# Substitutions in a minibinder against a DUF2064 domain-containing protein

A methionine on a β-strand of the target lay in the middle of this site, offering the binder both a backbone to pair with and a nonpolar side chain to cover. The target was a DUF2064 domain-containing protein from Solirubrobacterales, possibly a single domain of it, and the binder was a 94-residue minibinder. All structures and effects described here came from computation, and none was measured in an experiment.

Target sequence: MSGVAAVVLYALAAPRDRGLDDLLGTPGATALREELALGARRWASRVSPDVAFEATTIGAASMALHDHDGPVLLVAPDVPRLDDALARAALADLEDGALVVMAPTADGTPYLVGVPRADPELLDRVGAPFEGFADDPALRDAGVGMLRSERRLVTPDDARAYAADPCAHEDLLRHLQPLLQFPGSAADR

Starting binder sequence: SKELKELAEAIKNAKTIEDLEKVVKIAEKIDPEEIRKNEEIKKLFEVLVKRFGIKMKVNPEVKTPNGVDVTLRANKGIPIKLFHRLHSIMAQVM

In the starting model, Leu72 and Ala74 on the binder's second strand formed backbone hydrogen bonds with target Met146 and Val144. The binder's fifth helix laid Ile80, Phe83, His84 and His87 over a largely nonpolar surface that included Met146. Binder Lys55 and Arg73 formed salt bridges with target Asp96, and a binder loop rested against target Arg148, Glu150 and Arg151. Each mutant was made from, and compared with, the working design, meaning the best design up to that point.

## His87Phe

His87Phe, in the binder's fifth helix, was predicted to be harmful. The histidine had touched target Met146 and Arg148 while hydrogen bonding to the backbone of Leu147. Phenylalanine lay against all of these and target Pro104, but its ring could not form the hydrogen bond. Binder Thr64 and Pro65 also lost their loop contacts.

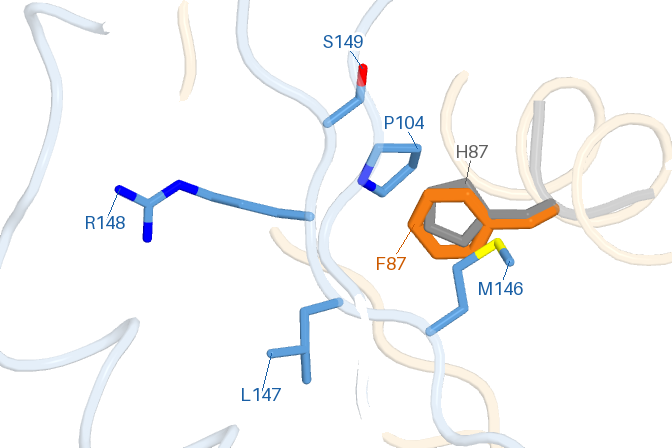
His87Phe is shown with the old side chain in gray, the new one in orange, and target Pro104 and Met146 through Ser149 in blue. Here and below, any dashes link polar atoms that lie close in one sampled model; only those that persist from model to model count as bonds in the text.

## His87Tyr

With His87Tyr, the binder ranked worse than the working design. Tyrosine covered more of the target and hydrogen bonded to the backbone of target Ser149 instead of Leu147. Binder Val62 and His84 gained contacts, while Thr64 and Pro65 again lost theirs. A hydrogen bond to a different partner apparently did not make up for the histidine's fit.

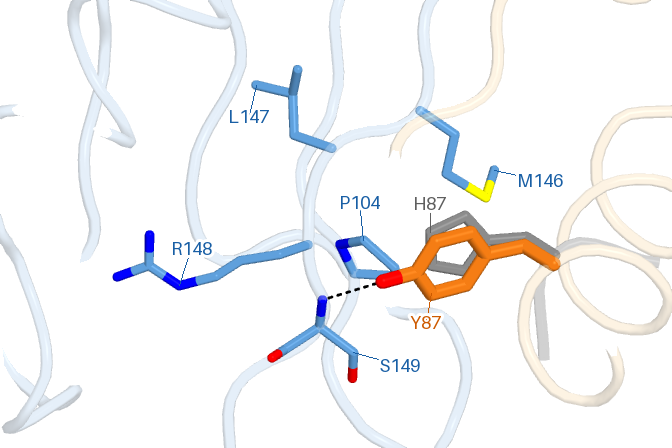
His87Tyr is shown beside target Pro104, Met146, Leu147, Arg148 and Ser149.

## Ile80Thr

Predicted affinity fell sharply with Ile80Thr, earlier in the same helix. Isoleucine had rested on target Phe130, Phe133 and Ala134. Threonine no longer reached Phe133, and binder Phe83 lost touch with target Val144. The smaller, more polar side chain probably left this hydrophobic patch poorly covered.

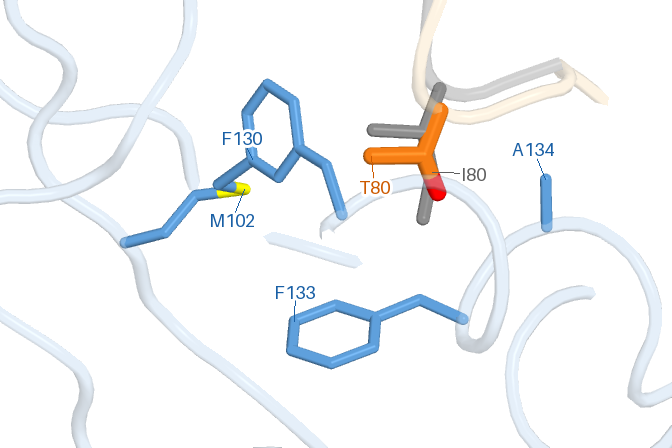
Ile80Thr is shown with target Met102, Phe130, Phe133 and Ala134.

## Lys76Gly

Lys76Gly, in the loop after the binder's second strand, was predicted to be helpful. Lysine had made no lasting contact with the target, whereas glycine formed a backbone hydrogen bond with target Ala142. Glycine allows backbone angles that other residues disfavor, which may have let the loop approach the target.

Elsewhere, binder Arg73 gained a salt bridge with target Asp93, and binder His84 a hydrogen bond to the backbone of target Thr105, though binder Thr71 left target Leu147. This mutant became the working design.

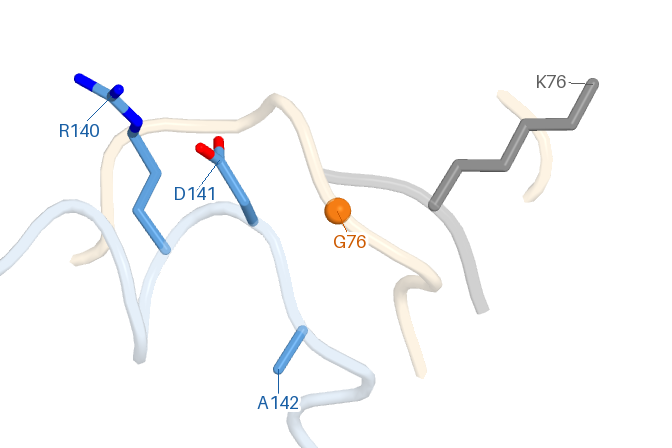
Lys76Gly is shown near target Arg140, Asp141 and Ala142.

## Ile80Met

Ile80Met left the ranking about the same. In the working design, isoleucine touched target Phe133 and Ala134. Methionine kept Phe133 and exchanged Ala134 for target Met102 and Val144, while binder His84 picked up target Phe130. The flexible nonpolar chain seemed to make an even trade, and isoleucine was retained.

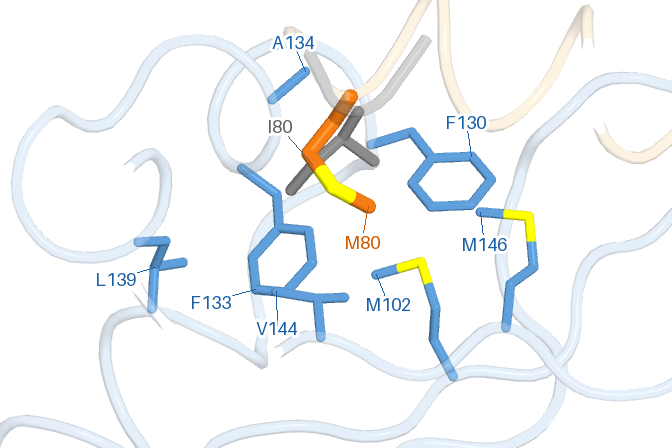
Ile80Met is shown among target Met102, Phe130, Phe133, Ala134, Leu139, Val144 and Met146.

## Ile80Leu

The Ile80Leu mutant was predicted to bind worse. Leucine kept target Phe133 but lost Ala134 with nothing in return, and binder Lys63 lost its backbone hydrogen bond to target Arg81. Leucine and isoleucine differ only in branching, so shape probably mattered here as well as hydrophobicity.

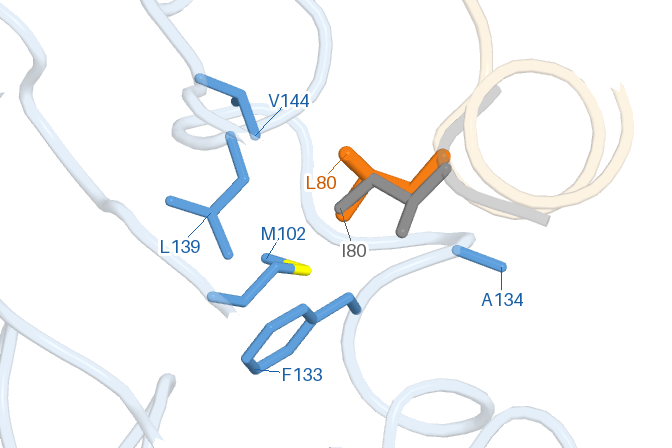
Ile80Leu is shown with target Met102, Phe133, Ala134, Leu139 and Val144.

## His87Asp

His87Asp ranked far worse than the working design. Aspartate kept contact with target Met146 but lost Arg148 and the hydrogen bond to Leu147. Binder Arg73 also lost its bridge to target Asp93, although binder Thr71 regained target Leu147. The short carboxylate formed no salt bridge with the nearby arginine, and its charge was probably costly beside a nonpolar surface.

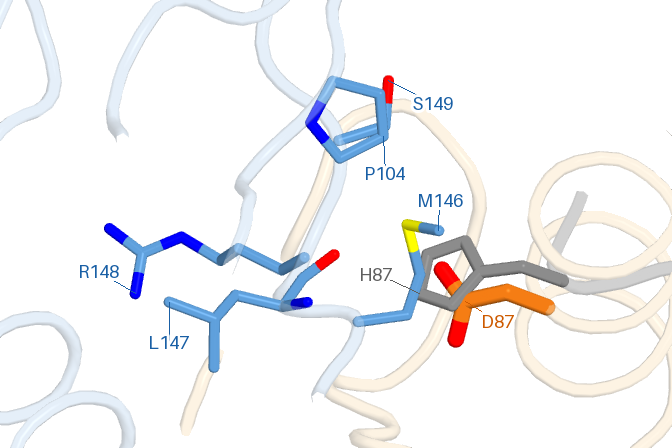
His87Asp is shown beside target Pro104 and Met146 through Ser149.

## Asn66Phe

Predicted affinity rose with Asn66Phe, in the loop before the binder's second strand. Asparagine had hydrogen bonded to target Ser149. Phenylalanine gave up that bond and lay across target Ala106, Ser149, Glu150 and Arg151, while binder Ile80 gained target Leu139.

Even charged residues offer nonpolar carbon along their side chains, and covering this surface probably outweighed the lost bond. The working design now carried Asn66Phe+Lys76Gly.

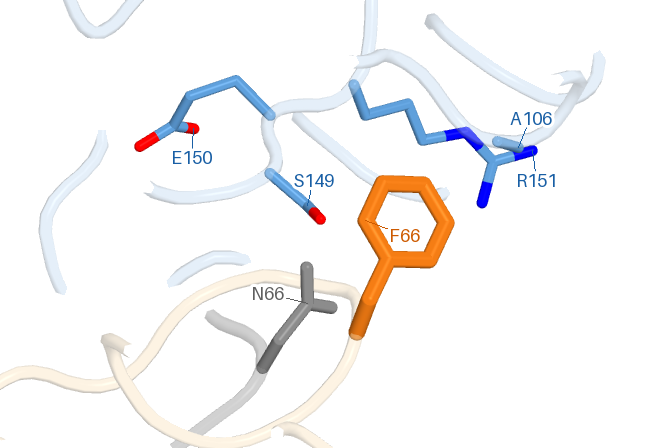
Asn66Phe is shown with target Ala106, Ser149, Glu150 and Arg151.

## Asn75Leu

Just after the binder's second strand, Asn75Leu was predicted to be harmful. Both side chains only grazed target Asp141, Ala142 and Gly143, so the local contacts did not explain the result. Binder Ile80 gained target Val144, but binder Arg73 lost its salt bridge with target Asp93, which may have been an indirect cost.

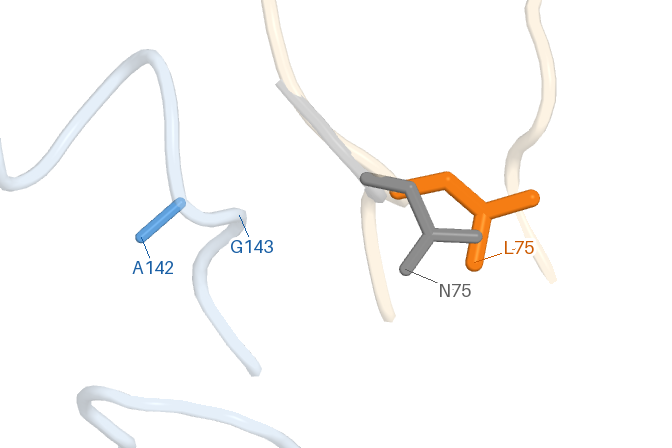
Asn75Leu is shown near target Ala142 and Gly143.

## Phe83Trp

With Phe83Trp in the fifth helix, the binder was predicted to bind far worse. Phenylalanine had sat firmly against target Val144 and Met146, which tryptophan merely brushed. The backbone hydrogen bond between binder Ala74 and target Val144 disappeared, suggesting that the larger ring disturbed the strand pairing. Binder Ile80 traded target Leu139 for Val144, and binder Arg73 added a hydrogen bond to the backbone of target Asp96.

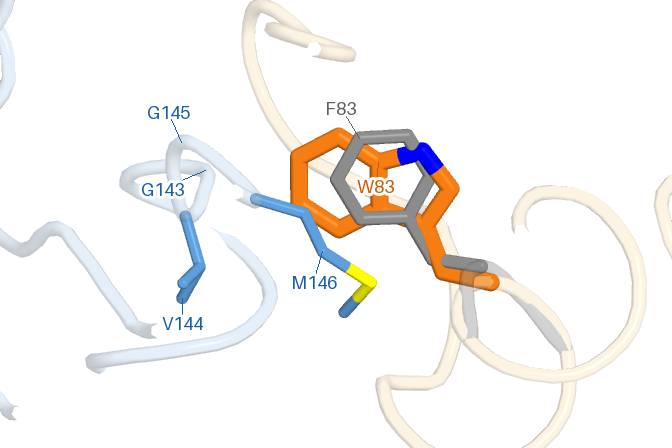
Phe83Trp is shown with target Gly143, Val144, Gly145 and Met146.

## Arg73Asp

Arg73Asp, on the binder's second strand, was predicted to be very harmful. Arginine had formed salt bridges with target Asp93 and Asp96 and leaned on Ala98. Aspartate lost all of this and put a negative charge near Asp93, making repulsion a likely further cost. Binder Lys55 also lost its bridge to target Asp96, and binder Ile80 its contact with target Leu139.

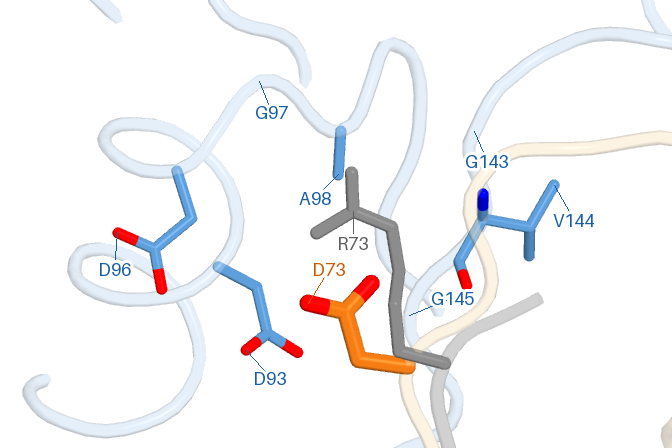
Arg73Asp is shown with target Asp93, Asp96 through Ala98, and Gly143 through Gly145.

## Asn75Glu

Asn75Glu was predicted to be harmless, but brought no gain and was not kept. Like asparagine, glutamate made only glancing contact with target Asp141 through Gly143, and binder Ile80 gained target Val144. In contrast to the leucine mutant, the bridge from binder Arg73 to target Asp93 survived, which might account for the difference.

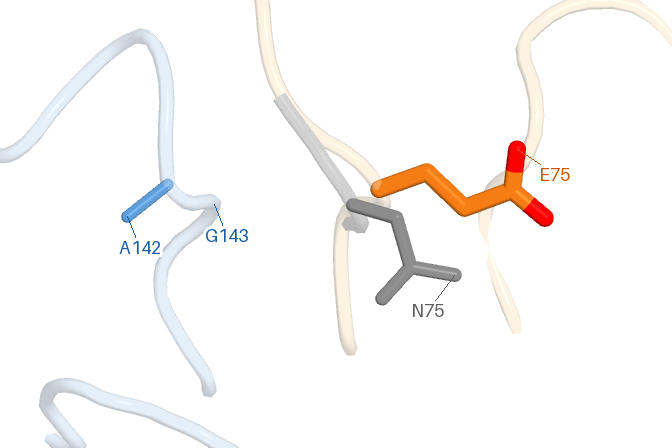
Asn75Glu is shown beside target Ala142 and Gly143.

## Ile78Val

Predicted affinity stayed about level with Ile78Val, in the loop leading to the binder's fifth helix. Either residue only skimmed target Arg140, so the missing carbon had probably contributed little. Binder Gly77 lost its backbone hydrogen bond with Arg140 at no evident cost. The working design kept isoleucine.

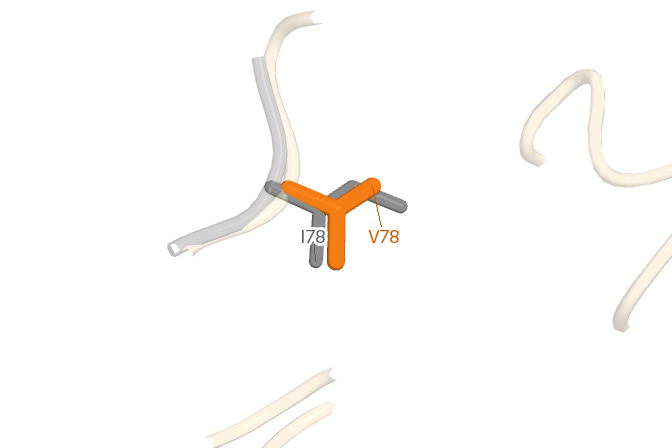
Ile78Val is shown with no target residue close enough to be drawn.

## Pro79Glu

Pro79Glu, in the same loop, ranked worse. Proline had lightly touched target Arg140, whereas glutamate found no stable partner, and binder His84 lost contact with target Gly108. Proline's rigid backbone may have helped position the helix, though the contacts alone did not establish this.

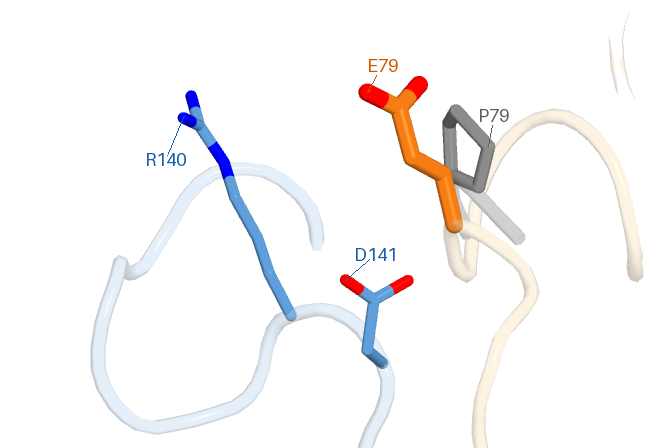
Pro79Glu is shown near target Arg140 and Asp141.

## His87Met

Predicted affinity fell steeply with His87Met. Methionine kept the histidine's contacts with target Pro104 and Met146 but lost Arg148 and the hydrogen bond to Leu147. Binder Arg73 lost target Asp93, and binder Ile80 lost target Leu139.

Every replacement of binder His87 removed the Leu147 bond, and those that also lost contact with Arg148, aspartate and methionine, had the largest effects. This suggested that both the ring and its hydrogen bond counted.

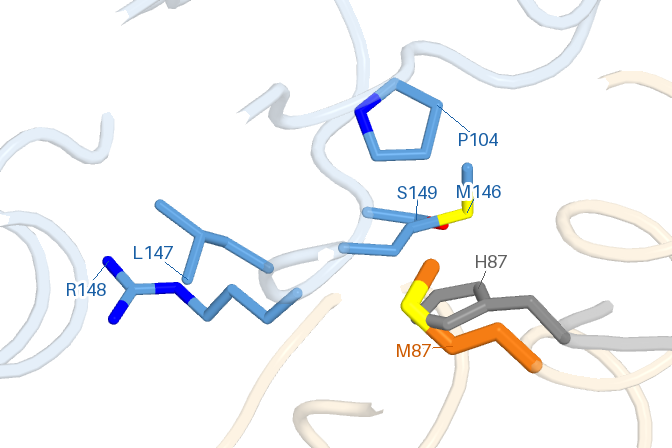
His87Met is shown with target Pro104 and Met146 through Ser149.

## Asn66Phe+Lys76Gly

The best design overall carried Asn66Phe+Lys76Gly. It ranked far better than the starting binder, and its interface was predicted with confidence.

Final binder sequence: SKELKELAEAIKNAKTIEDLEKVVKIAEKIDPEEIRKNEEIKKLFEVLVKRFGIKMKVNPEVKTPFGVDVTLRANGGIPIKLFHRLHSIMAQVM

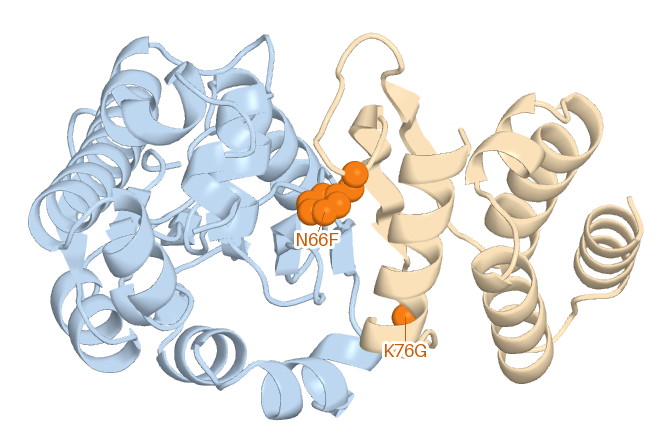
The final complex is shown with the target in pale blue, the binder in pale orange, and the Asn66Phe+Lys76Gly substitutions as orange spheres.

The predictions favored a binder that paired its backbone with target Val144 and Met146 through positions 74 and 72, then continued along target Ala142 and Arg140 through glycines at 76 and 77. They also favored positive charge facing target Asp93 and Asp96, supplied by binder Arg73 alongside Lys55, and a phenylalanine at binder position 66 to cover target Ala106 and Ser149 through Arg151.

On the binder's helix, the preferred residues were isoleucine or methionine at 80, phenylalanine at 83 and histidine at 87. The predictions argued against threonine or leucine at 80, the bulk of tryptophan at 83, negative charge at 73, and replacements at 87 that gave up the bond to target Leu147. Even binder positions with little direct contact called for care, since asparagine or glutamate was favored over leucine at 75, and proline over glutamate at 79.